# Mutating a minibinder against a Neiella PTS EIIB domain

How does a small helical protein fit a surface where charged, polar and greasy groups lie side by side? The target, a PTS EIIB type-1 domain-containing protein from Neiella, presents arginines, methionines and a histidine on its strands, with polar loops nearby. Covering such a site displaces water, which hydrophobic groups give up more readily than polar ones.

The target sequence, which may be one domain of the protein: MNEQDINAMISQLGGKSNINSVMACATNRLRFTLEQDEELDVQALTKLPCVNAVMQPQTKVVHLLLNEDASPWAAKLIAQLDN

The starting 88-residue minibinder: DREDFRKILEKVYKYLRELQGIPVTPETAEEIAEILQRAFQILESLLEEVSDEERRKEIDILWDILDDYFFRLRKYFPSDTFEAFFKR

Backbone model:
Amino acid sequence: MNEQDINAMISQLGGKSNINSVMACATNRLRFTLEQDEELDVQALTKLPCVNAVMQPQTKVVHLLLNEDASPWAAKLIAQLDN
Amino acid sequence: DREDFRKILEKVYKYLRELQGIPVTPETAEEIAEILQRAFQILESLLEEVSDEERRKEIDILWDILDDYFFRLRKYFPSDTFEAFFKR
């Protein structure tokens, strides 16, 4: 996990202003709530090197299944979004 | 409240028992994916309403179990169609 991967993930989710919350909701699962999802590019998200799969279980809720533990990702994302 | 949580979560356990009775094959993959989608949607709706750590841990565990099925299915779908089952 590096800064470029974090920034790419935020950008593909519509930027900091579009991300309302982030949490690790399972071992490898990052959960995001978004302000809008009309321009969400699922294919671009799946091409991120850390991402194994993308799910959208509800409108404006996106889950990223990672190839590593989600908790360090969630902590770094929360820190970046609080800036 | 607590009774509503347990009643709703029982649907996920019912789906899990249903999955355990279905062999994972190319012929059953789509049926299994539909069941997984329903279970994932229920877990997501419960997570939005639950702040209690014990209940969140139970949801976390169930997601991990269901994710095992999700990744076992992946090889039976073209890559561009698999995630489509889990959008809603």

All structures and changes in binding here are computed predictions, not measurements. Each mutant is made from, and compared with, the best design so far, called the baseline.

## E44Q+F71M

What happens when binder Glu44 in helix 2 becomes glutamine and Phe71 in helix 3 becomes methionine?

The mutant ranks far worse and is dropped. In the baseline, Glu44 forms a salt bridge with target Arg31 and a hydrogen bond to target His63, while Phe71 rests against target Asn52 and Leu65. The mutant cannot be placed reliably on the target. Losing the charge, the ring or both could be responsible.

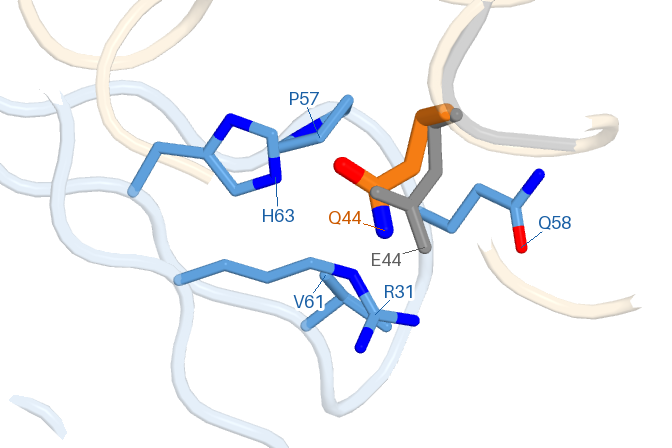
E44Q overlaid on the baseline pose near target Arg31 and His63, with the old side chain gray, the new one orange and target residues blue. Throughout, dashed lines are the polar contacts of just the one model drawn; only those that persist from model to model count as bonds in the text.

## F40M+D60H+K87Y

How does the binder fare with methionine at 40, histidine at 60 and tyrosine at 87?

Predicted binding is greatly reduced, so the starting design stays. There, binder Phe40 meets target Met55, binder Asp60 grazes target Cys25 through Thr27, and binder Lys87 touches target Val42. With no dependable model of the new complex, the cause is unresolved.

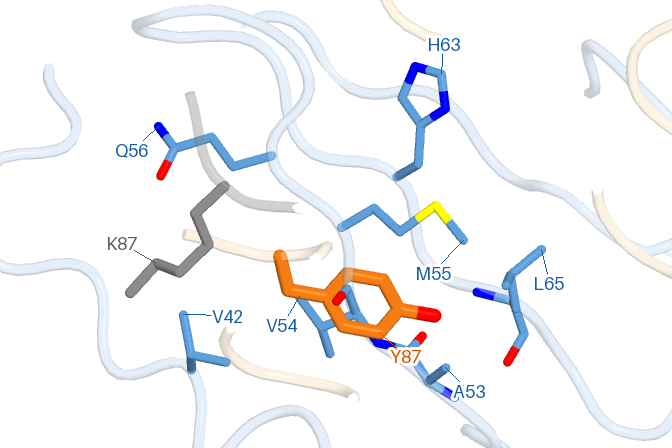
K87Y overlaid on the baseline pose, with target Val42, Met55 and Gln56.

## F40Y

What does adding a hydroxyl to binder Phe40, in helix 2, do?

It is predicted to boost binding greatly, and F40Y enters the baseline. Tyr40 lies against target Met55 just as phenylalanine does, an aromatic ring being a good partner for methionine. Elsewhere, binder Asp67 gains contact with target Leu65 as binder Phe70 loses it, and binder Phe71 reaches target Ala53. The interface may settle differently, but the hydroxyl has no evident target partner, and the contacts do not explain so large a gain.

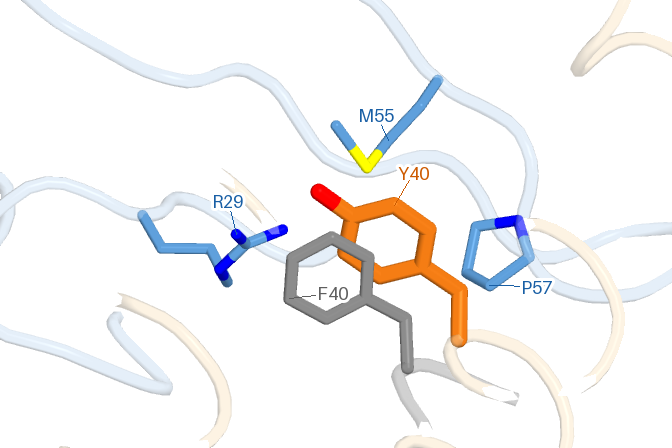
F40Y with target Arg29, Met55 and Pro57.

## Q41N+D67Y+F86I

What follows from shortening binder Gln41, making Asp67 aromatic and replacing Phe86 with isoleucine?

This mutant is expected to be a much weaker binder and is set aside. In the baseline, Gln41 has a backbone hydrogen bond with target Gln58, and Asp67 pairs with target Arg29. Phe86, in helix 4, covers target Met55 and bonds backbone to backbone with target Gln56. No trustworthy arrangement emerges for the mutant, and removing the acid beside that arginine is only one plausible cause.

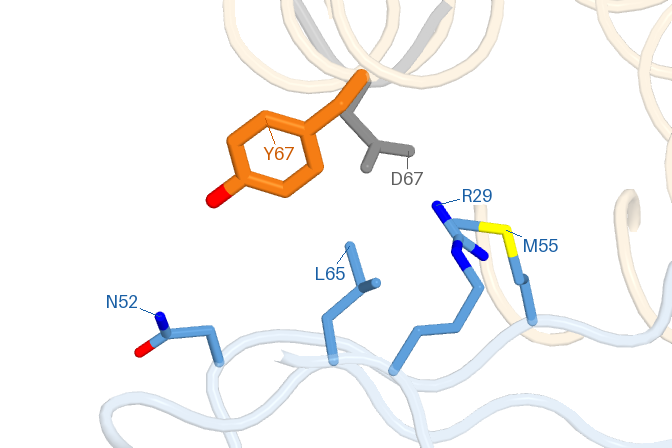
D67Y overlaid on the baseline pose, with target Arg29, Asn52, Met55 and Leu65.

## E44D+K87V

How do a shorter acid at binder position 44 and a valine at loop position 87 compare?

Predicted binding is improved, and both mutations are carried forward. Asp44 keeps the salt bridge to target Arg31 and the hydrogen bond to target His63. It loses contact with target Val61 but adds a hydrogen bond to target Gln58. Val87 still touches target Val42 and also meets target Gln56. The shorter acid may fit this polar cluster more closely, though either mutation could supply the gain.

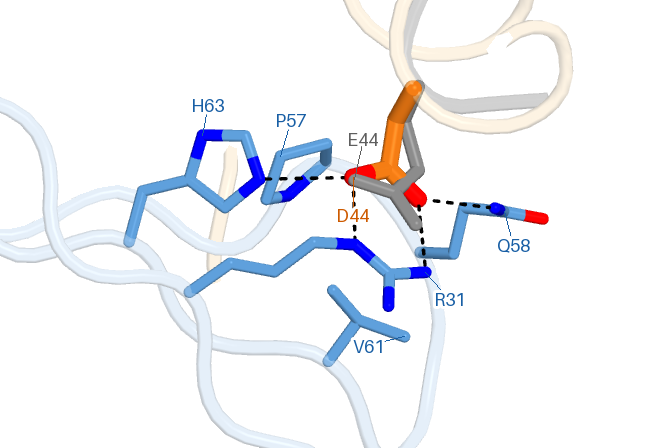
E44D with target Arg31, Pro57, Gln58 and His63.

## Q41I

What if binder Gln41, in helix 2, becomes a hydrophobic isoleucine?

The mutation is predicted to be deleterious and is not kept. Gln41 leans on target Gln58, whereas Ile41 only skims target Pro57 and Gln58. Binder Leu47 also loses target Arg31. In this baseline, the branched side chain seems to give up a loop contact without establishing another.

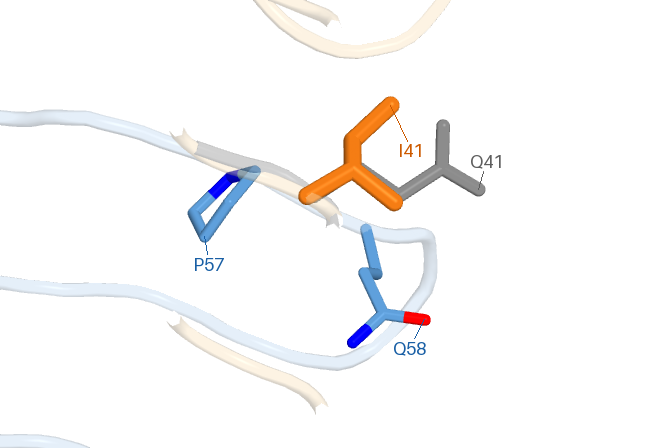
Q41I with target Pro57 and Gln58.

## F70L+F86D+V87I

What comes of changing binder Phe70 to leucine, Phe86 to aspartate and Val87 to isoleucine?

The combination ranks worse, and the baseline holds. Phe70 sits against target Ala53 and Met55, which Leu70 hardly reaches. Asp86 loses the phenylalanine's contacts with target Met55 and Gln56, including the backbone hydrogen bond, and Ile87 only brushes the target. Binder Glu48 gains a salt bridge to target Arg31, apparently too little to offset the thinner hydrophobic cover.

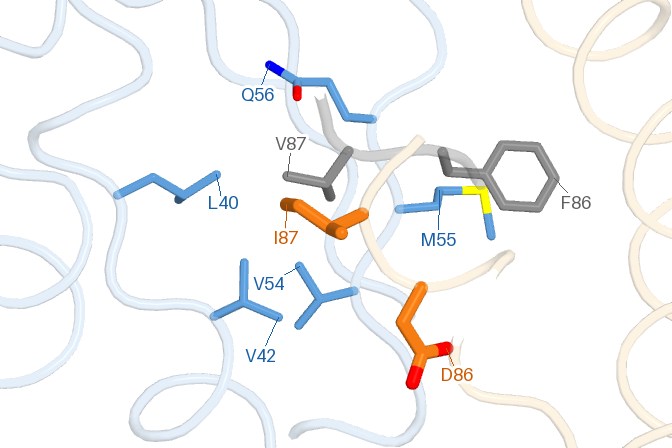
V87I and F86D with target Val42, Val54, Met55 and Gln56.

## D64N

Does it matter if binder Asp64, in helix 3, loses its charge?

Predicted binding is essentially unchanged, and Asp64 stays. Although it hydrogen-bonds to target Thr27 in the starting design, it has no consistent target contact in this baseline. Neither does Asn64, which fits the neutral result.

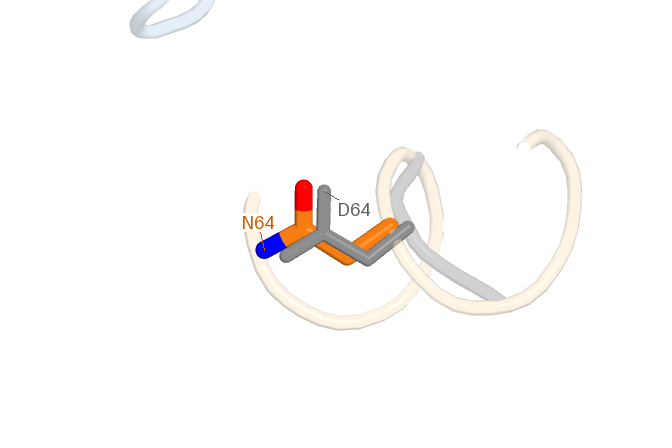
D64N, with no target residue close enough to be drawn.

## D44N+R74Y+F86L

Where does a binder with Asn44, Tyr74 and Leu86 rank?

It ranks far worse and is discarded. Asn44 hydrogen-bonds to target Arg31 and Gln58 but lacks the salt bridge and the bond to target His63. Tyr74 preserves the arginine's hydrogen bond to the backbone of target Asn52. Leu86 still contacts target Met55 and Gln56, without the backbone bond. Other contacts shift in both directions. The missing charge at 44 is a reasonable suspect, but it is not tested alone.

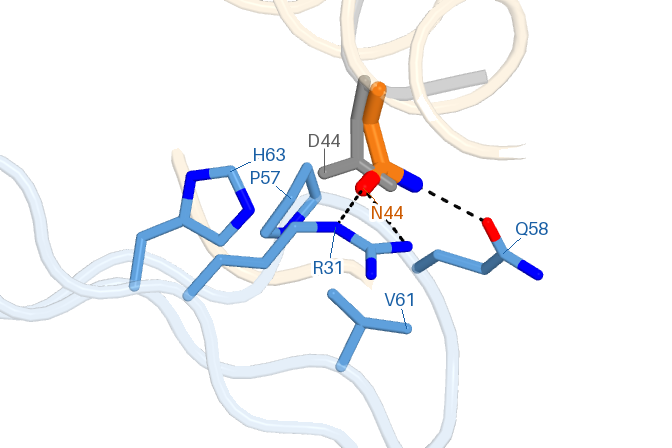
D44N with target Arg31, Pro57, Gln58 and His63.

## D44L+F70V

What is the effect of aliphatic side chains at binder positions 44 and 70?

Together they are predicted to diminish binding sharply, so neither is adopted. The mutant's position on the target is uncertain. Chemically, leucine cannot reproduce the polar bonds from Asp44 to target Arg31, Gln58 and His63, and valine offers target Ala53 and Met55 less surface than Phe70 does.

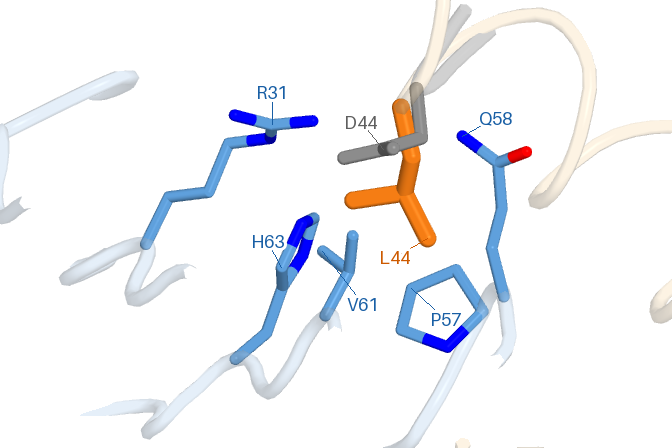
D44L overlaid on the baseline pose, with target Arg31, Gln58 and His63.

## D44T+D67W

And if binder Asp44 becomes threonine while Asp67 becomes tryptophan?

A far weaker binder is expected, leaving the baseline in place. The two aspartates pair with target Arg31 and Arg29, respectively, and neither replacement can balance a positive charge. That may explain the loss, although no convincing bound structure is available to check.

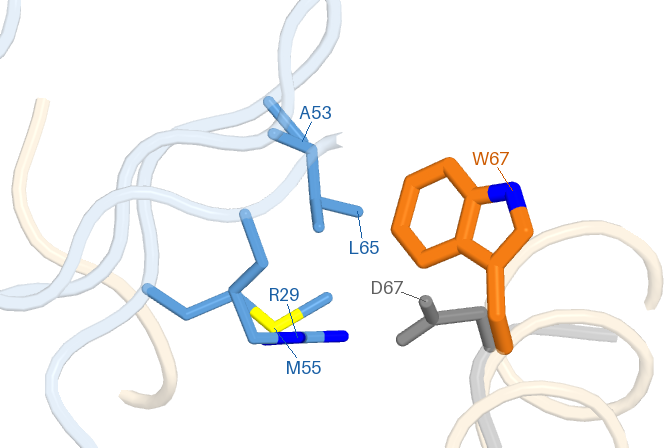
D67W overlaid on the baseline pose, with target Arg29, Ala53, Met55 and Leu65.

## S45K+K57E+W63F

How does the binder respond to Lys45 in helix 2, with Glu57 and Phe63 in helix 3?

The set is predicted to be beneficial and becomes the baseline. Lys45 lies along target Gln58, which serine scarcely reaches. Phe63 retains the tryptophan's contacts with target Arg29 and His63 but not Ala26, while position 57 has no stable target contact before or after.

Nearby, binder Glu48 gains a salt bridge to target Arg31 and a hydrogen bond to target Gln58, and binder Asp60 bonds to the backbone of target Ala26. Binder Gln41 and Asp44 lose some packing. The smaller ring may make room for the new polar bonds, but no single mutation can be credited.

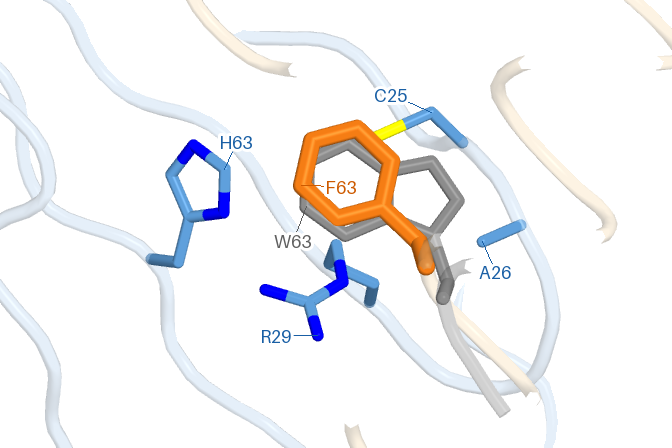
W63F with target Cys25, Ala26, Arg29 and His63.

## Q41I alongside Lys45

What does isoleucine at binder position 41 do in this baseline?

Here it is predicted to be neutral, and Gln41 is retained. Both side chains contact target Pro57, whose nonpolar ring can suit either. With binder Lys45 and Glu48 now engaging target Gln58, position 41 may have less to lose than before. The same mutation can fare differently as its neighbors change.

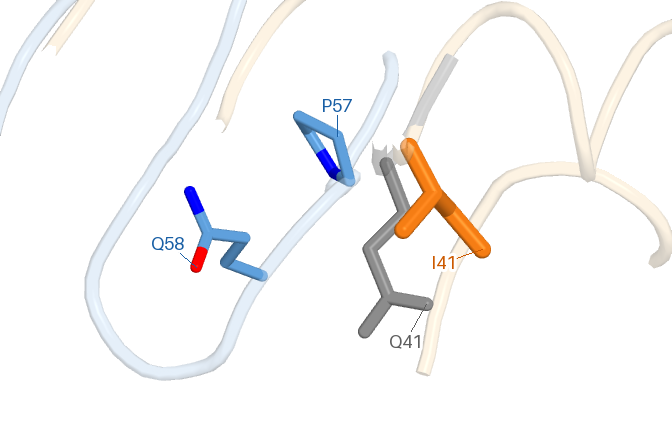
Q41I beside target Pro57 and Gln58.

## F63R

What happens when arginine replaces binder Phe63?

Predicted binding is reduced, so Phe63 remains. Arg63 gains a hydrogen bond to the backbone of target Cys25, but leaves target His63 and brings a positive charge close to target Arg29. Binder Asp60 also loses its bond to target Ala26. Repulsion and lost aromatic packing probably outweigh the new contacts.

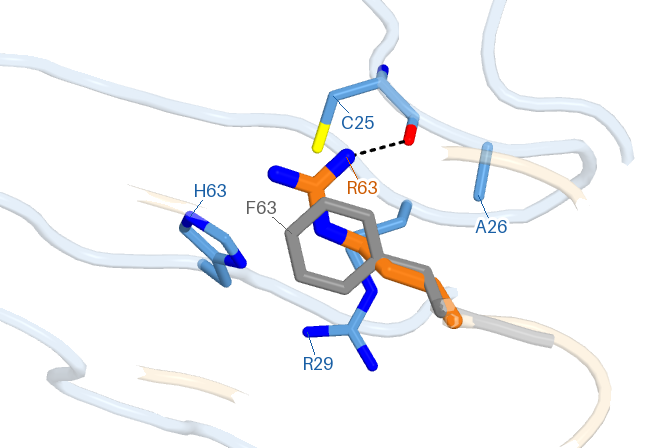
F63R with target Cys25, Ala26, Arg29 and His63.

## Y13E+Q41I+R74K

How does the binder do with Glu13 in helix 1, Ile41 in helix 2 and Lys74 in helix 3?

It ranks worse, and none of these is kept. Position 13 has no lasting target contact in either form, and Ile41 still meets target Pro57. Lys74 loses the arginine's hydrogen bond to the backbone of target Asn52, and binder Phe86 loses its backbone bond to target Gln56. Since Q41I alone is neutral in this baseline, suspicion falls on R74K or an indirect effect of Y13E.

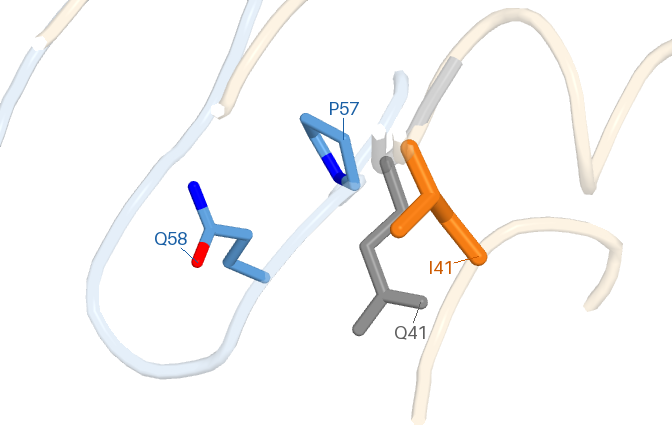
Q41I in the triple mutant, with target Pro57 and Gln58.

## D44I+K45N

What results from isoleucine and asparagine at neighboring binder positions 44 and 45?

The pair is predicted to be strongly deleterious and is rejected. Ile44 keeps only the contact with target Pro57, giving up the bonds to target Arg31, Gln58 and His63. Asn45 makes just glancing contact with target Gln58, and binder Phe63 parts from target His63. Dismantling this polar network probably accounts for much of the loss.

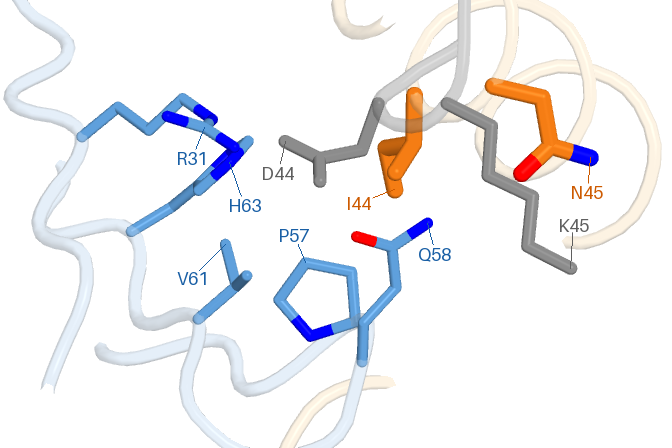
D44I and K45N with target Arg31, Pro57, Gln58 and His63.

## The resulting design

The best design overall carries F40Y+E44D+S45K+K57E+W63F+K87V. It ranks far better than the start, and its interface is predicted with confidence.

Its sequence: DREDFRKILEKVYKYLRELQGIPVTPETAEEIAEILQRAYQILDKLLEEVSDEERREEIDILFDILDDYFFRLRKYFPSDTFEAFFVR

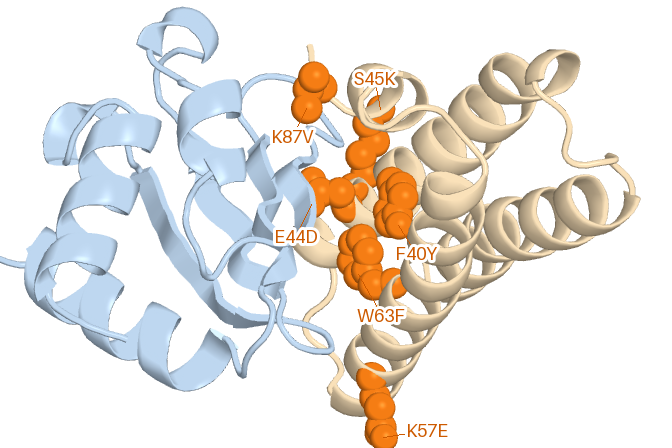
The whole final complex, with the target pale blue, the binder pale orange and side chains that differ from the start as orange spheres.

## What does this target want from a binder?

The predictions favor acids facing the target's arginines: binder Asp44 and Glu48 at target Arg31, and binder Asp67 at target Arg29. Every mutant lacking the acid at 44 or 67 ranks far worse, though each also carries other mutations.

They also favor aromatic cover over target Ala53, Met55 and Leu65, supplied by binder Tyr40, Phe70, Phe71 and Phe86. Tyrosine at 40 is the only gain traced to a single mutation. Around this patch, the favored binder has Phe63 against target Arg29 and His63, Arg74 reaching the backbone of target Asn52, Lys45 along target Gln58 and Val87 on target Val42.

The predictions argue against a positive charge at binder position 63 and, less directly, against neutralizing 44 or 67 or removing the rings at 70 and 86. Tolerance at 41 depends on the surrounding residues, so a substitution there needs rechecking whenever the baseline changes.